Side-chain swaps in an antibody Fv against a DUF5615 domain-containing protein

Target, a DUF5615 domain-containing protein from Actinomycetes: MTGTRRARLLLDEMLSGTIAARLRDHNLDVTAVVEEPALLSTPDEDLLAFATDQRRVLVTINIADFAPIANDWRRVGRTHHGLVYVANRTFPQDRSFVGAITNALVSLCASGAAPRPGTEVFLARLDGRTGRGAVKD

Starting Fv, VH and VL: VH: QVQLVQSGAEVKKPGASVKVSCKAFGYTFTEYVMHWVRQAPGQGLEWVGWINPKKDATNYAQKFQGRVTMTRDTSISTAYMELSRLRSDDTAVYYCARTEEKGKALAIWGQGTMVTVSS VL: DIQMTQSPSSVSASVGDRVTIACRASESVIDNLNWYQQRPGKAPQLLIYAASNLQSGVPSRFSGSGSGTDFTLTINSLQPEDFATYYCQQVINKRATFGGGTKLEIK

Nothing here was tested experimentally; all structures and outcomes were model predictions. Numbering is sequential along each chain and follows no antibody scheme. Binder residues carry a VH or VL label, and unlabelled residues are the target's.

The site combined helices and loops. In the starting design, the VH loops lay along the target from Val34 to Ser41, with VH Lys104 also reaching the backbone of Glu13. VL covered Glu13, Met14 and Ser16, touched Ser41, and extended to a patch around Gln93 and Phe97.

Trial 1. VH E31Y with VH V33W was predicted to be strongly unfavorable against the starting design. VH Glu31 had only grazed Pro37 and Ala38, while VH Val33 had rested on Leu40. The variant could not be placed reliably on the target. Tryptophan may have been too large for the space beside Leu40, but the swaps were not tried separately. Neither was kept.

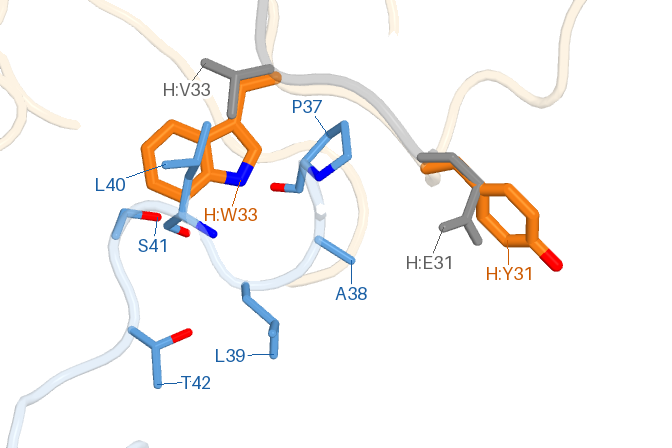
VH V33W and VH E31Y laid onto the earlier pose near Pro37, Ala38 and Leu40, with old side chains gray, new ones orange and target residues blue. These views use one predicted model apiece and draw its polar contacts as dashes; only those that persist from model to model count as bonds in the text.

Trial 2. The binder was changed by VH G103W and VL K94H, and severe impairment of predicted binding followed. VH Gly103 had made a backbone-to-backbone hydrogen bond with Val34, and VL Lys94 a salt bridge with Glu13. No dependable complex emerged. Crowding at a close backbone contact or loss of the positive charge could each have been responsible. The starting design stayed.

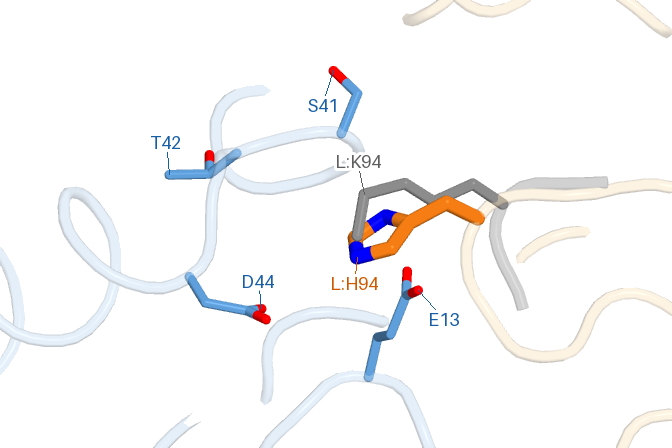
VL K94H with target Glu13, Ser41, Thr42 and Asp44.

Trial 3. The VH W50H swap greatly enhanced predicted affinity. Tryptophan at this CDR-H2 position had simply leaned on Ser41, whereas histidine also hydrogen-bonded to it. The backbone of Ala38 gained hydrogen bonds with VH Asn52 and the backbone of VH Glu31. Meanwhile, VL Ser67 stopped packing against Arg95, and VL Lys94 lost its salt bridge with Glu13. The smaller, more polar ring probably suited the serine and let the nearby loops settle. This became the best design so far.

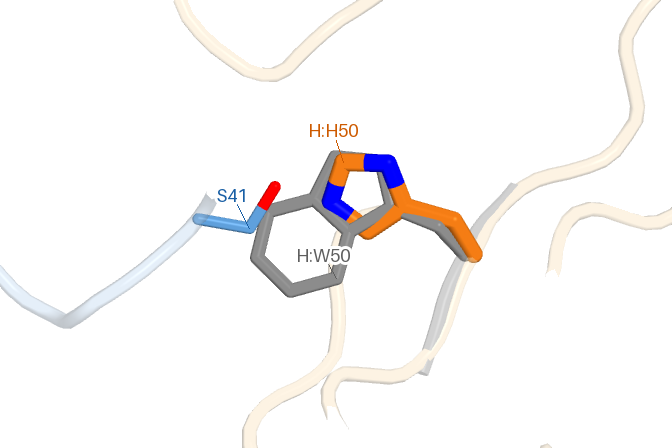
VH W50H beside target Ser41, with the old binder laid onto the new pose.

Trial 4. For the VL I30T variant, the modelled interface bound worse than that of the best design so far. Threonine in CDR-L1 still met Gln93 and Phe97, and contacts appeared between VH Lys55 and Thr42 and, as a hydrogen bond, between VL Asp31 and Ser16. Even so, a smaller, polar side chain was likely a poorer partner for the phenylalanine ring. Isoleucine stayed.

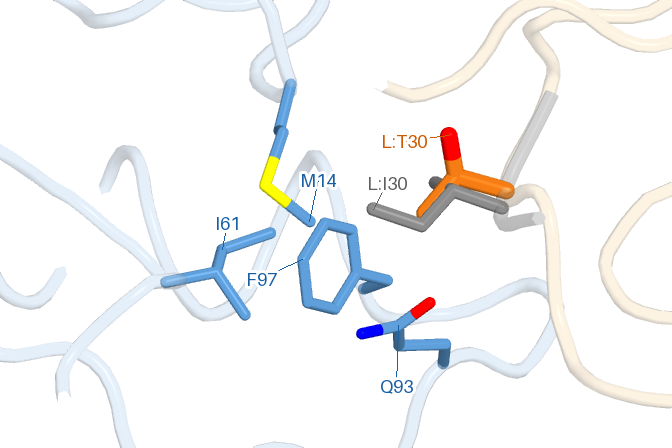
VL I30T among target Met14, Ile61, Gln93 and Phe97.

Trial 5. Tried VH H50W with VH E101D; binding dropped sharply, per model. With tryptophan back, the hydrogen bonds to Ser41 and Ala38 disappeared, although VL Lys94 regained its salt bridge with Glu13 and VL Asn93 bonded to Asn62. VH residue 101 sat at the fringe near Pro37 as either acid. Given trial 3, the tryptophan was the likelier cause. Both swaps were dropped.

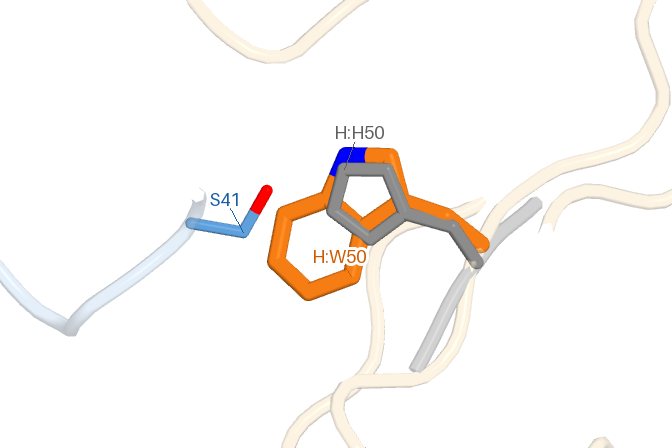
VH H50W beside target Ser41.

Trial 6. The computed binding outcome for VH K54I with VL K94Y, against the best design so far, was a loss. VH Lys54 had skimmed Ala38, and VL Lys94 had lain against Ser41 while forming a salt bridge with Asp44. The variant adopted a different pose, with VH Ile54 on Ile61 and Asn62, and VL Tyr94 against Ile69 and hydrogen-bonded to the Asp65 backbone. Losing the charge pair may have helped dislodge the Fv, though neither swap was isolated. The pair was set aside.

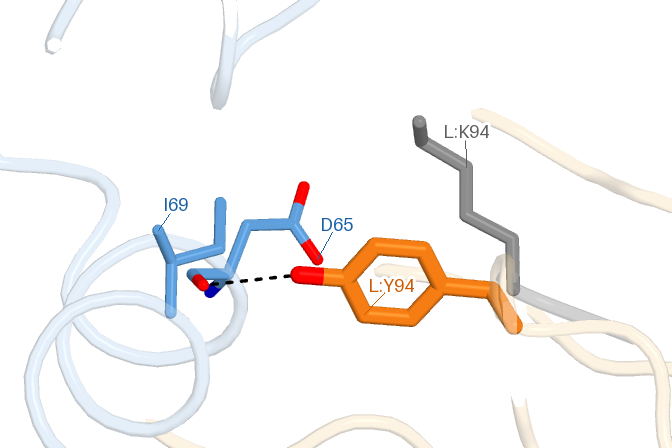
VL K94Y near target Asp65 and Ile69, with the old binder laid onto the new pose.

Trial 7. VH E31I with VH H50W was strongly unfavorable in the model. VH Ile31 lay against Pro37, where glutamate had shared a backbone hydrogen bond with Ala38. The bonds from VH His50 to Ser41 and from VH Asn52 to Ala38 also went, as did packing between VH Ala57 and Pro43. New VL contacts did not compensate. The resemblance to trial 5 again implicated tryptophan and left the isoleucine's own effect unknown. Neither was retained.

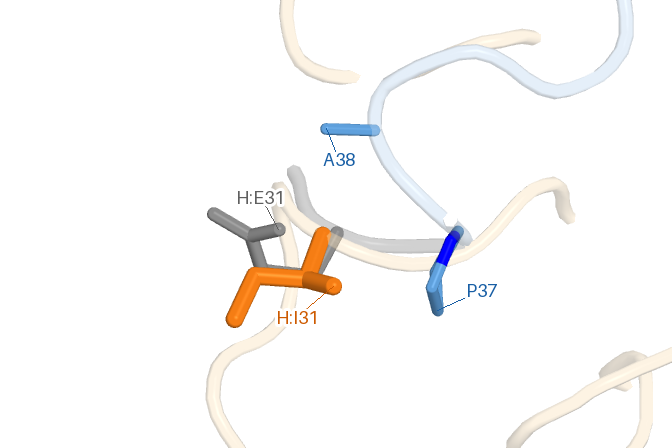
VH E31I with target Pro37 and Ala38.

Trial 8. Changing the binder by VL I30F impaired predicted binding. Phenylalanine kept isoleucine's contacts with Gln93 and Phe97 and also reached Val98, so lost contact was not the explanation. A rigid, flat ring may have fitted this patch less well than a branched aliphatic chain. The swap was discarded.

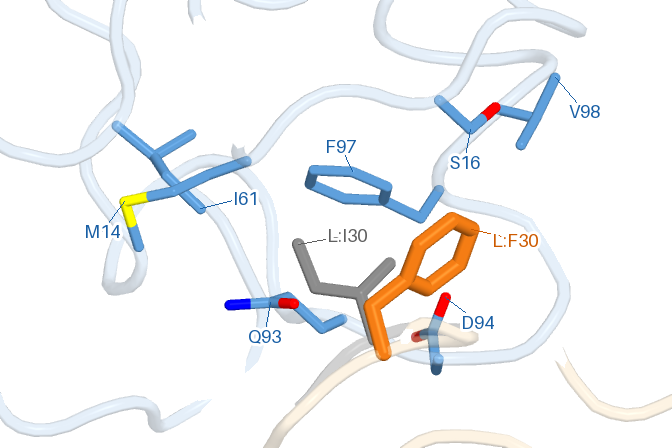
VL I30F among target residues including Gln93, Phe97 and Val98.

Trial 9. The VL I92T swap was roughly neutral for predicted affinity. Both side chains packed against Met14 from CDR-L3, and VL Ile30 picked up a contact with that methionine as VL Asn93 lost one. Met14 thus stayed covered, which may explain the tolerance. The best design so far was unchanged.

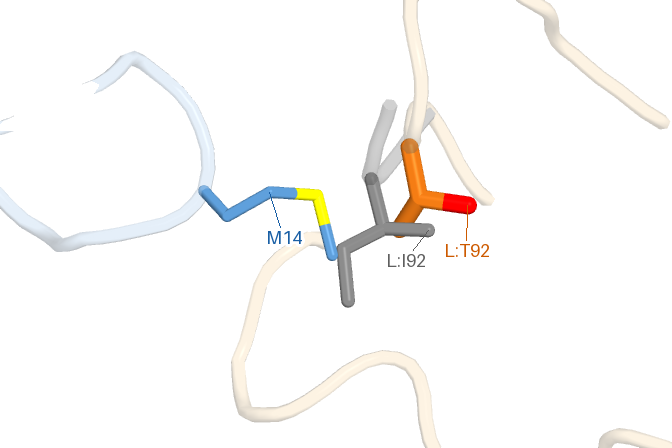
VL I92T beside target Met14.

Trial 10. The VL N32K variant was modelled to bind far worse. Asparagine had hydrogen-bonded from CDR-L1 to the Met14 backbone, and with lysine the model found no convincing arrangement. A long, charged side chain probably could not reproduce that short-range bond. Asparagine was kept.

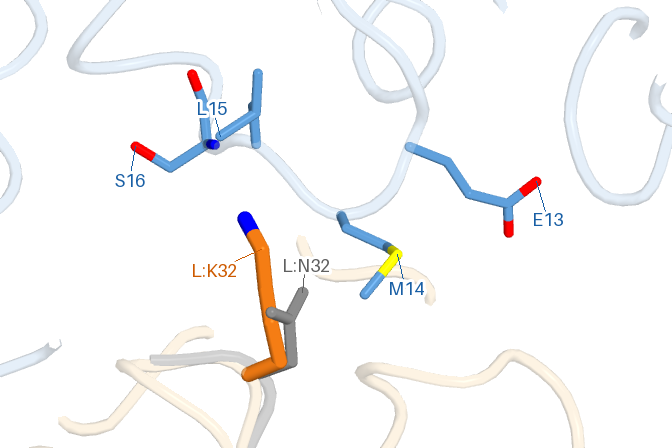
VL N32K laid onto the earlier pose, with target Glu13, Met14, Leu15 and Ser16.

Trial 11. Tried VH K102G; binding fell steeply, per model. Lysine had only brushed Val34 and Glu35, and glycine did much the same while also grazing Pro37, so the contacts did not explain the result. Possibly a glycine next to VH Gly103 left CDR-H3 too flexible. Lysine remained.

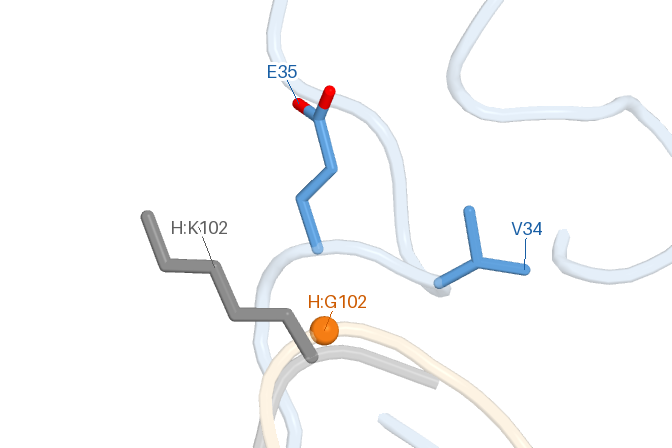
VH K102G with target Val34 and Glu35.

Trial 12. The predicted binding outcome for VL D31S, relative to the best design so far, was a large loss. The variant had no trustworthy pose, although the aspartate had made only light contact with Ser16. It had hydrogen-bonded to that serine in the starting design and some other variants, so its reach or charge may have mattered more than the light contact suggested. The swap was not kept.

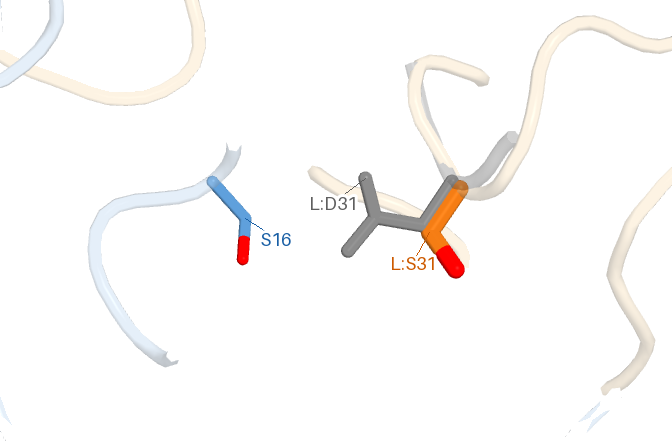
VL D31S laid onto the earlier pose beside target Ser16.

Trial 13. VL I30H was computed to be unfavorable. Histidine lay against Gln93 and Phe97, as isoleucine had. It combined polarity with a flat ring, features that had each accompanied a loss here, which suggested that side-chain character mattered beyond simply making contact. Isoleucine stayed.

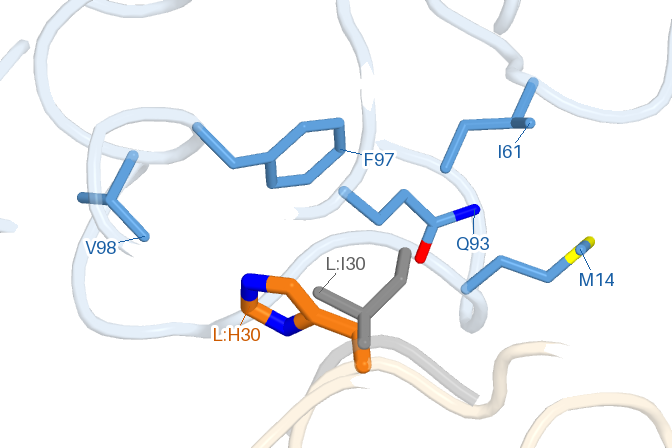
VL I30H among target Met14, Ile61, Gln93, Phe97 and Val98.

Trial 14. The binder was changed by VL I30L, with essentially no net effect on predicted binding. Leucine preserved the packing against Gln93 and Phe97. Set beside threonine, phenylalanine and histidine, it pointed to a preference for a medium-sized aliphatic side chain, wherever it branched. It was not carried forward.

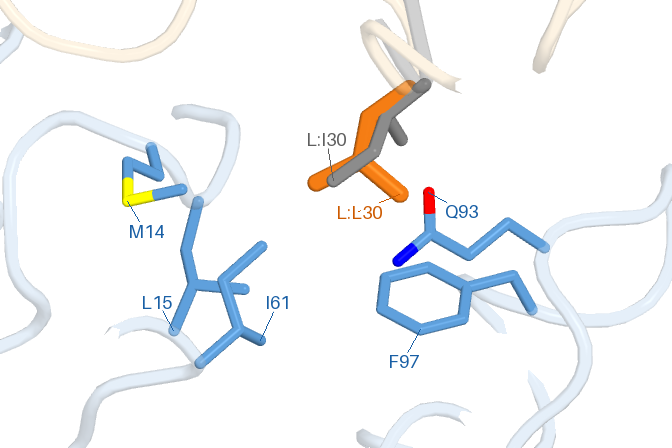
VL I30L among target Met14, Leu15, Ile61, Gln93 and Phe97.

Trial 15. The VH E100A swap enhanced predicted affinity. The CDR-H3 glutamate had made no lasting contact with the target, and alanine only just reached Pro37. Elsewhere, VH Thr99 came to rest on Leu40 and VL Asp31 hydrogen-bonded to Ser16. The benefit therefore looked indirect: removing bulk or negative charge may have let the loops seat better. This became the best design so far, carrying VH W50H with it.

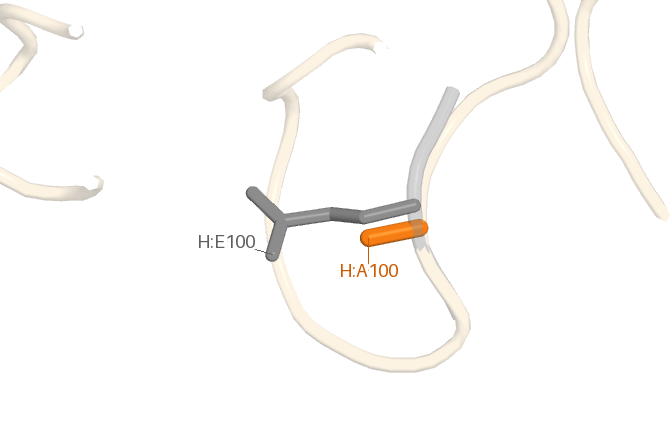
VH E100A, with no target residue close enough to be drawn.

Trial 16. For the VL N53K variant, the modelled interface bound about as well as before. Asparagine in CDR-L2 had had no steady partner on the target, and the longer lysine merely skirted Thr18, probably too lightly to matter. The best design so far stood.

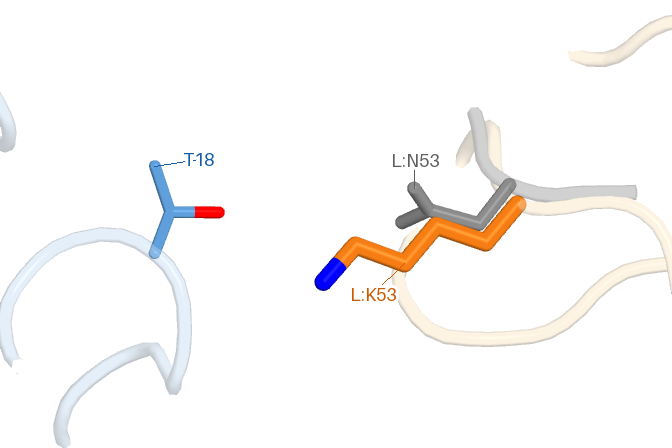
VL N53K near target Thr18.

Trial 17. Tried VH K55Y with VL N53K; binding rose, per model. VH Lys55 had scarcely reached Thr42, whereas tyrosine spread from CDR-H2 across Thr42, Pro43 and Asp46. VL Lys53 stayed peripheral, near Gly17 and Thr18, and VH Asn52 lost its hydrogen bond to Ala38. Because VL N53K alone had been neutral, the gain most likely came from the tyrosine, in keeping with the way aromatic rings pack against proline. Both swaps were kept.

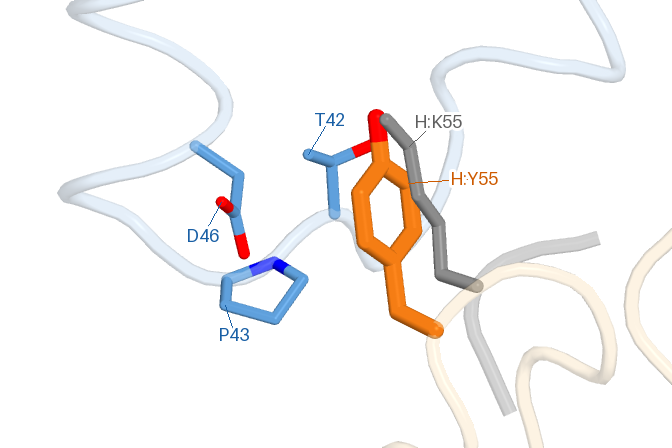
VH K55Y with target Thr42, Pro43 and Asp46.

The best design overall was that of trial 17, carrying VH W50H, VH K55Y, VH E100A and VL N53K. Its interface was modelled with confidence, and its predicted binding was far better than that of the starting design.

Final Fv: VH: QVQLVQSGAEVKKPGASVKVSCKAFGYTFTEYVMHWVRQAPGQGLEWVGHINPKYDATNYAQKFQGRVTMTRDTSISTAYMELSRLRSDDTAVYYCARTAEKGKALAIWGQGTMVTVSS VL: DIQMTQSPSSVSASVGDRVTIACRASESVIDNLNWYQQRPGKAPQLLIYAASKLQSGVPSRFSGSGSGTDFTLTINSLQPEDFATYYCQQVINKRATFGGGTKLEIK

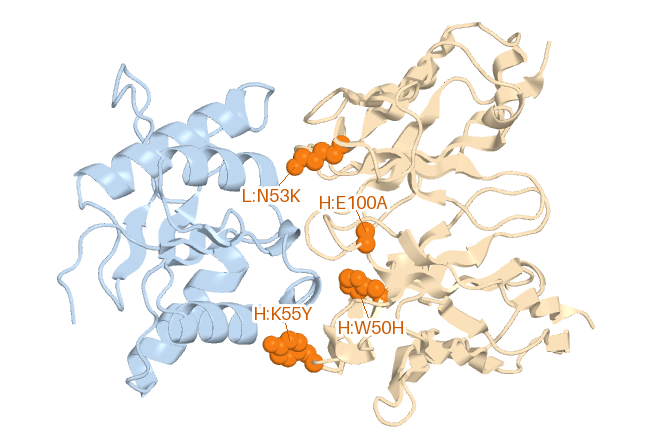
The whole final complex, with the target pale blue, the binder pale orange and the side chains that differ from the start as orange spheres.

On the VH side, the predictions favored a close fit along target Val34 to Asp46. That meant histidine at VH 50 to hydrogen-bond with Ser41, tyrosine at VH 55 over Thr42 and Pro43, and a small, uncharged residue at VH 100. Around these, VH Tyr32 covered Pro37, and VH Val33, VH Thr99 and VH Lys104 gathered on Leu40. VH Glu31 and VH Gly103 supplied backbone hydrogen bonds to Ala38 and Val34, respectively.

On the VL side, the predictions favored isoleucine or leucine at VL 30 against Gln93 and Phe97, aspartate at VL 31 for Ser16, and asparagine at VL 32 for the Met14 backbone. Lysine at VL 94 paired with Asp44, though its contribution was never isolated. VL 92 tolerated threonine, and VL 53 tolerated lysine.

The predictions argued against tryptophan at VH 50, glycine at VH 102, polar or aromatic residues at VL 30, serine at VL 31 and lysine at VL 32. Tryptophan at VH 33 or VH 103 also looked risky, on the weaker evidence of paired swaps.